# A nanobody against a Burkholderiales regulator of ribonuclease activity B domain protein

Target sequence: MITRQDMVELFADMKQNAPWDSDKPLLWGYFFSDQDKAKLERAAPLLQARGYQVVGVFDSKPDSETPALWWLHVEKVEEHTVETLDVRNQEFYKFAEEQQIETYDGMDVGPAPK

Starting nanobody: QVQLVESGGGLVQAGGSLRLSCAASESISSFRFVGWFRQAPGPEREFVATIDMRFDDTYYRNSVKGRFTISRDNAKNTVYLQMNNMKPEDTAVYYCAARGRIFSAGSGGNDYWGQGTQVTVSS

Modelled complex:
Amino acid sequence: MITRQDMVELFADMKQNAPWDSDKPLLWGYFFSDQDKAKLERAAPLLQARGYQVVGVFDSKPDSETPALWWLHVEKVEEHTVETLDVRNQEFYKFAEEQQIETYDGMDVGPAPK
Amino acid sequence: QVQLVESGGGLVQAGGSLRLSCAASESISSFRFVGWFRQAPGPEREFVATIDMRFDDTYYRNSVKGRFTISRDNAKNTVYLQMNNMKPEDTAVYYCAARGRIFSAGSGGNDYWGQGTQVTVSS
């Protein structure tokens, strides 16, 4: 599971090493994974109704010998603190459990669109 | 786990060109940033170039601006570094790096690194 300490380290690394300005609202991406693409496709409109933009559902390992693993990628321009991001992660673990999605697989972050 | 494989390194004369490739084991578009670092003789890797995979914005170390170009080909799941007008000071091991998602408790950060490819520029 993603911990609060992982969020502390994320913010420290971003402040120190990001090649872009981290002082404004950022585009946060959130990822869910499952071997069953249809679960993710059903979850996408639920997240959209909660205010997230759906980027898509895509094959995470397009050239792999292993079985397909699909990702649902949603995103939102927002500000976070360690505390608010930790709360968001707990909400998404609960959402994954409720939708019987195998994994809430984490987040990324970068500049909002120009 | 994400694996990154660099290719295209080698020996080149000053003023020449090389193109490095970085192929990924997972969809490259799932990473927010993919880029290149290099390590010359000495203790530290230095930033060279990165591309924002979501919006195609590019960022460069000042000493390579105008000479190096980062690009991607999503169909081939590959990021490229075109290095033109090369100089002896560009000699280094070049590493592909991807800033991934945070996947599990205790991992801290999600930078993924290739094994590196040697680039040597002779005068």

The site joined a strand surface (target F31, W71 and D105 to G110) to helical residues (L10, D13) and loops (P19, W20, P111, P113), mixing nonpolar patches with acidic side chains. Numbering runs sequentially along each chain, without an antibody scheme. All structures and effects on binding were computed, not measured. Each design was compared with its parent, the best design up to that point.

## 1. F33→E, F55→Y, R101→P and D111→W

These replacements together were predicted to worsen binding, and no reliable pose emerged. Binder F33 had packed against target W20, G110 and P111, F55 against target L27 and P113, and R101 had formed a salt bridge with target D105. A charge at the nonpolar patch or the loss of that bridge may have hurt, but neither was isolated.

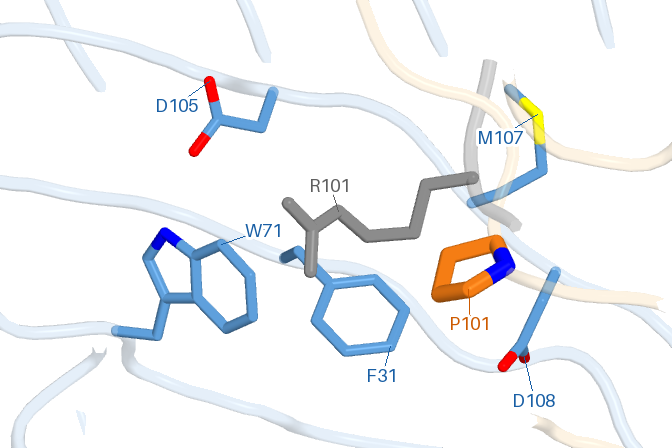
R101→P near target F31, W71 and D105, with the old side chain gray, the new one orange and target residues blue. Throughout, dashed lines are the polar contacts of just the one model drawn; only those that persist from model to model count as bonds in the text.

## 2. R32→N, F33→I, T50→Y and A105→R

In the model, this set left the binder worse at binding, with its placement uncertain. Binder R32 had lain against target D108 and G110 and hydrogen-bonded to the backbone of P111. Shortening it while removing the neighboring F33 ring plausibly weakened that patch, although the other replacements could also have contributed.

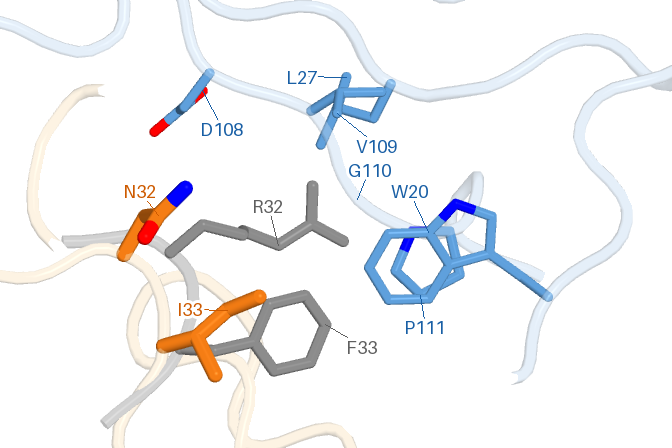
R32→N and F33→I near target W20, D108 and P111.

## 3. S30→R

The S30→R variant's predicted engagement with the target intensified, and it became the parent. Both serine and arginine at this CDR1 position touched target W71. Arginine can lay its long chain and flat charged group over an indole ring, which may explain the gain.

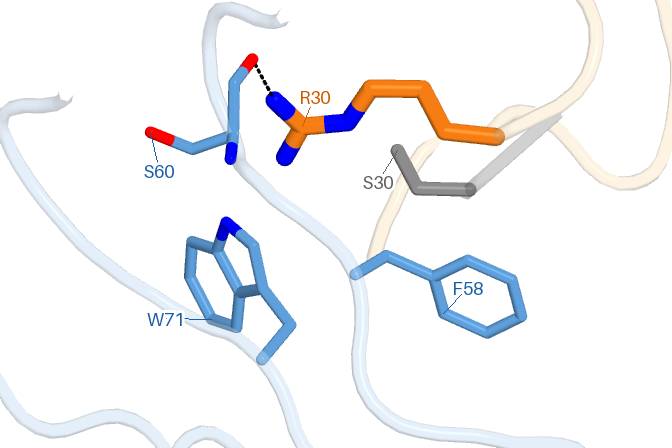
S30→R beside target W71.

## 4. I102→F

I102→F made the binder neither tighter nor looser in prediction and was not kept. In CDR3, isoleucine had packed against target L10 and M107, with a backbone hydrogen bond to M107. Phenylalanine only grazed target I2 and D105 to M107, so the contacts did not explain the unchanged outcome.

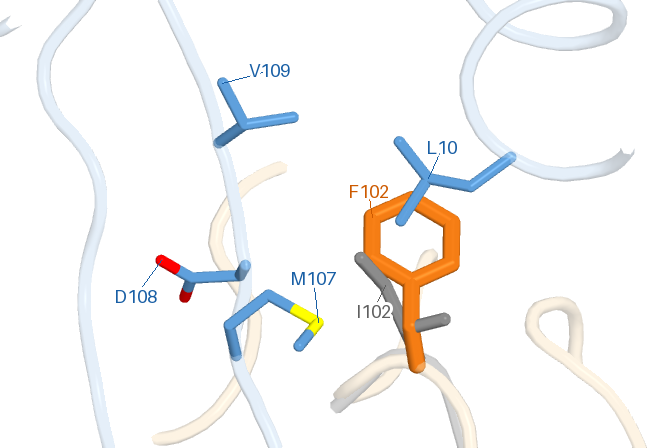
I102→F near target L10 and M107.

## 5. F55→Y

For F55→Y, the computed consequence was much poorer binding. The CDR2 ring still rested on target L27 and P113, although binder F47 lost contact with target P19. The added hydroxyl may have been costly to bury in these nonpolar surroundings.

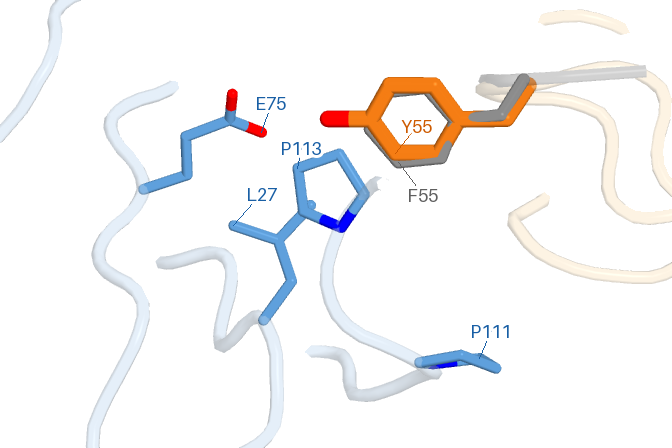
F55→Y beside target L27 and P113.

## 6. R32→K

In the model, R32→K left the binder far worse at binding, without a dependable pose. Lysine preserved the positive charge, so charge alone seemed insufficient. Arginine's broad guanidinium group was probably better suited to lying along target D108 and G110 while donating a hydrogen bond to the P111 backbone.

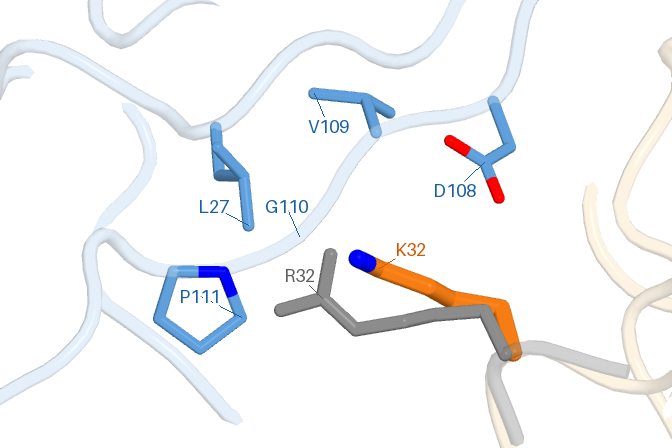
R32→K near target D108, G110 and P111.

## 7. F33→L

Predicted engagement faded with F33→L. Leucine kept the contact with target W20 but no longer reached G110 or P111. Binder Y59 exchanged target W20 for P111 and K114, and binder F37 met target N17. These adjustments apparently could not replace a ring spanning the patch.

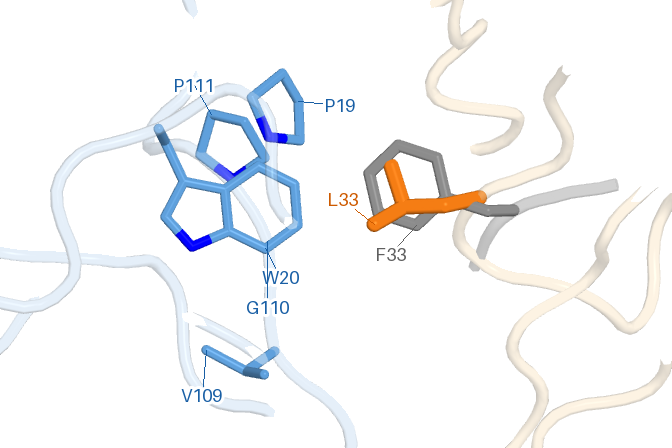
F33→L near target W20, G110 and P111.

## 8. R101→I

R101→I yielded a tighter predicted binder and was carried forward. In the parent, this CDR3 arginine packed only on target F31, its starting salt bridge absent. Isoleucine contacted target F31, W71, D105, G106 and M107, suggesting that a compact hydrophobic group fitted this strand surface better. Binder E26 also gained a salt bridge with target K61.

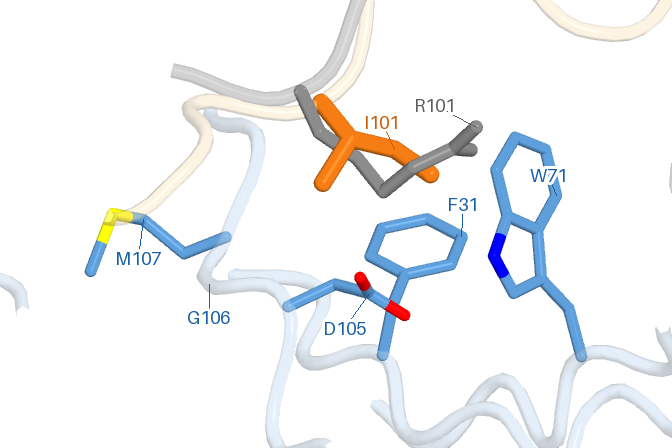
R101→I among target F31, W71 and M107.

## 9. G100→A

The modelled effect of G100→A was weaker binding. Glycine had brushed target M107 and D108, whereas alanine brushed only D108. So small a contact change explained little, though an altered CDR3 conformation was possible.

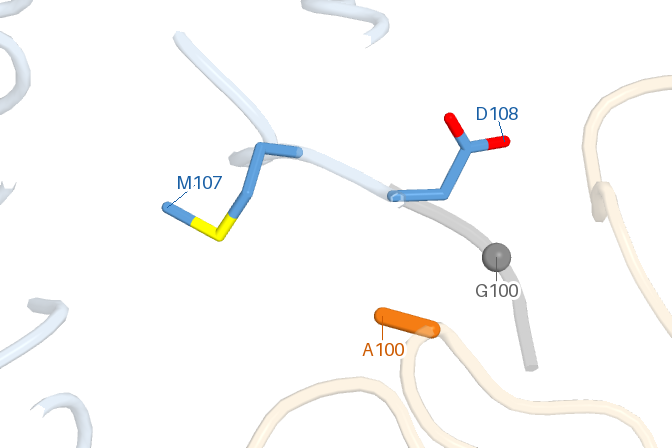
G100→A near target M107 and D108, with the old binder laid onto the new pose.

## 10. G100→L

G100→L appeared to leave the modelled binder far worse at binding. Leucine found no lasting target contact. Binder F103 gained target M7, but the bridge from binder E26 to target K61 disappeared. The added bulk may have disturbed the loop without supplying packing of its own.

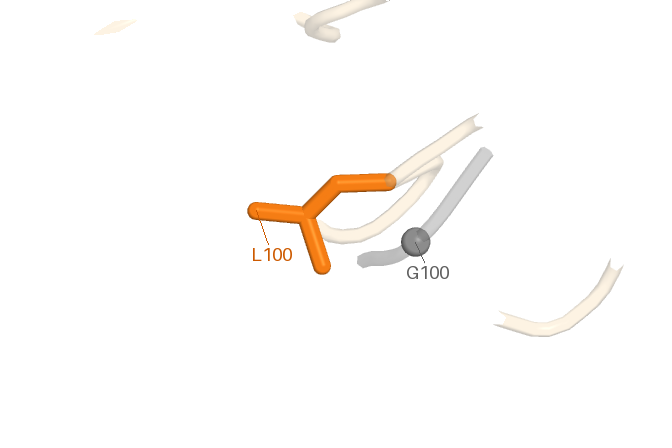
G100→L, with no target residue close enough to be drawn.

## 11. R30→T, R32→K, Y59→S and I102→N

This variant's predicted engagement fell sharply, and its pose was unresolved. It removed side chains that had packed on target W71, D108, W20 and M107, respectively. R32→K alone had been severely damaging in design 6 and might have sufficed here, so the others could not be judged.

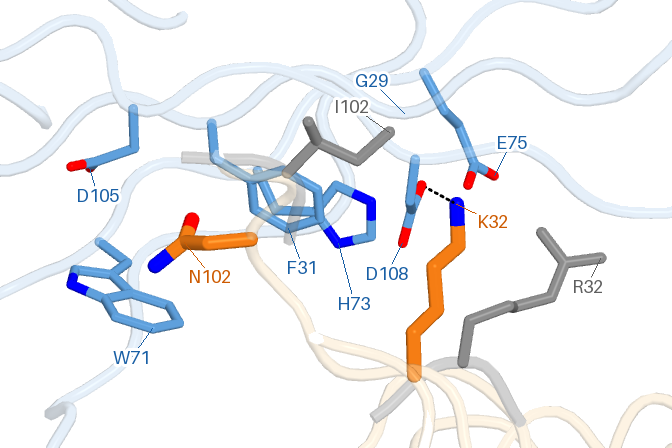
R32→K and I102→N near target F31, W71 and D108.

## 12. Y59→W, G100→P, N110→Y and D111→W

Together these replacements gave a tighter predicted binder, which became the parent. Binder W59 kept tyrosine's contacts with target P19 and W20 and added P111. Binder positions 110 and 111, previously without steady partners, reached helical target residues: Y110 packed on L10 and D13, while W111 hydrogen-bonded to D13 and rested on N17. Binder P100 made no steady contact, but its acceptance showed that glycine was not indispensable.

The pose also shifted. Binder R32 and R99 formed salt bridges with target D108, while binder E26 and R30 left target K61 and W71. The broader aromatic coverage probably helped, but no single replacement could be credited.

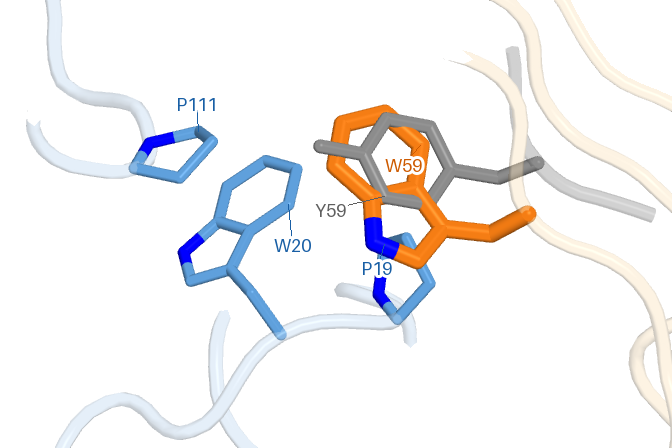
Y59→W beside target P19, W20 and P111.

## 13. S104→R and A105→P

With this CDR3 pair, computed binding improved, and both were retained. Binder S104 had hydrogen-bonded to the backbone of target D105; arginine instead packed against that residue and formed a salt bridge. Binder A105 had touched target M1 and I2, whereas proline met I2, M7 and M107. Nearby, binder F103 moved from target D6 and M7 toward D108 and V109, and binder I101 loosened from target F31. Charge pairing, nonpolar packing and a stiffer loop were all plausible contributors.

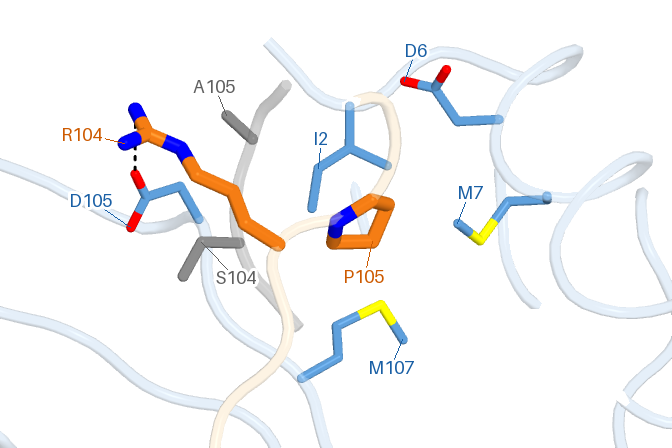
S104→R and A105→P near target I2, M7 and D105, with the old binder laid onto the new pose.

## 14. R54→T, F55→I, I102→V and R104→K

In the model, this combination bound far worse and had no trustworthy pose. Binder R54 and R104 had bridged to target E75 and D105, F55 had covered target L27 and P113, and I102 had by now settled on target F31, W71 and G106. Every replacement was smaller, so several contacts may have weakened at once.

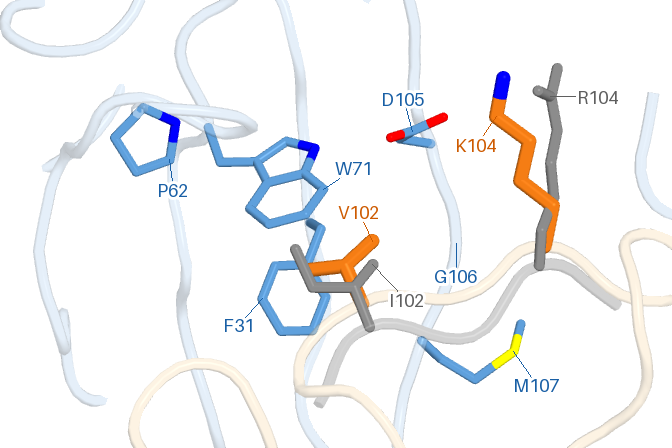
I102→V and R104→K near target F31, W71 and D105.

## 15. I101→Y

Predicted engagement remained steady with I101→Y, and the parent was retained. In the current pose, isoleucine only skimmed target F31, M107 and D108. Tyrosine packed on target F31 and H73 and hydrogen-bonded to H73, but these additions brought no evident advantage.

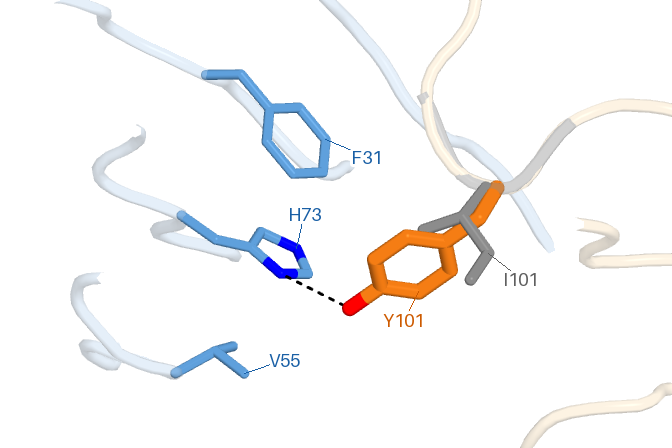
I101→Y near target F31 and H73.

## 16. E26→Y

E26→Y was predicted to bind neither more nor less tightly and was not adopted. Neither side chain held a steady target contact, consistent with this CDR1 position having left the interface in design 12.

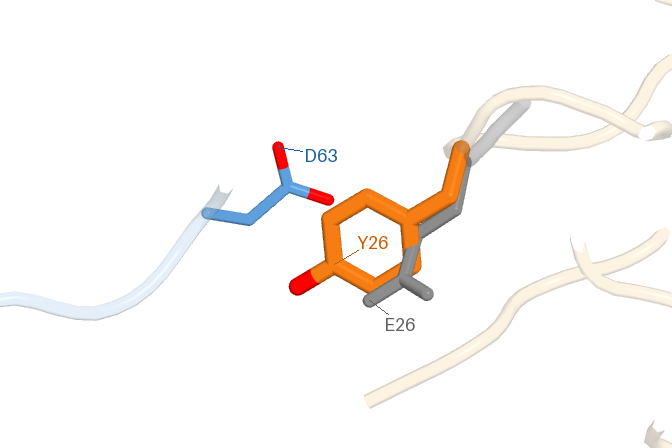
E26→Y near target D63.

## 17. R32→Y, T50→I, R54→V and P105→L

For this set, modelled binding worsened greatly, and no credible pose remained. The arginines that had bridged to target D108 and E75 were gone, and the residues packing on target P19 and on I2, M7 and M107 were enlarged. Lost charge pairing was a plausible cause, though not separable from the other changes.

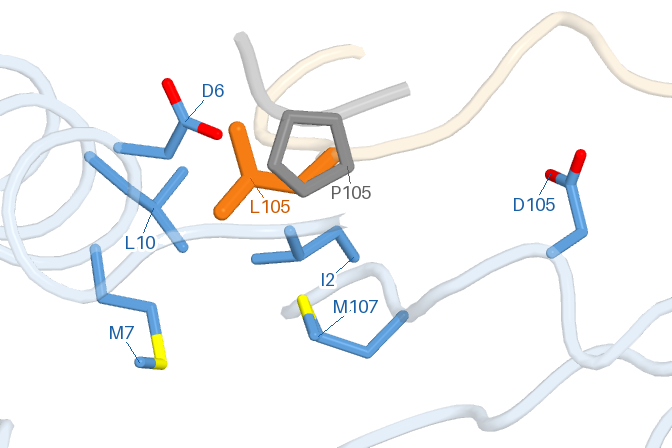
P105→L near target I2, M7 and M107.

## The resulting nanobody

Design 13 was the best overall, with a confidently modelled interface and far better predicted binding than the start. It carried S30→R, Y59→W, G100→P, R101→I, S104→R, A105→P, N110→Y and D111→W.

Final sequence: QVQLVESGGGLVQAGGSLRLSCAASESISRFRFVGWFRQAPGPEREFVATIDMRFDDTWYRNSVKGRFTISRDNAKNTVYLQMNNMKPEDTAVYYCAARPIIFRPGSGGYWYWGQGTQVTVSS

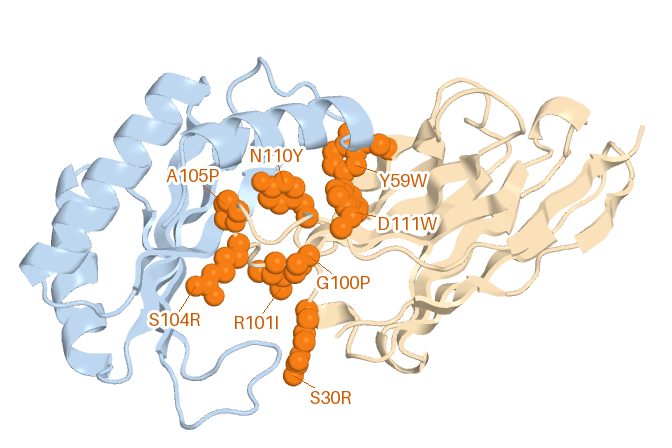
The final complex, with the target pale blue, the binder pale orange and side chains that differ from the start as orange spheres.

## What the target wants from a binder

The predictions favored arginines facing the target's acids: binder R32 and R99 at D108, R54 at E75, and R104 at D105. They favored aromatic rings on the target's proline-rich loops, with binder F33 and W59 over W20 and P111, and F55 on L27 and P113. Single replacements supported R32, F33 and F55 most directly.

In CDR3, the favored arrangement placed hydrophobic I102 on target F31 and W71, F103 on target L10 and M107 with a backbone hydrogen bond to M107, and P105 on target I2 and M7. Binder Y110 and W111, tested only in combination, supplied rings with hydrogen-bond donors along target D6 to N17. Position 101 favored isoleucine over arginine and later tolerated tyrosine.

The predictions argued against lysine at binder position 32, leucine at 33, tyrosine at 55, and alanine or leucine at 100. Even chemically conservative replacements at the main contacts could carry a large predicted cost.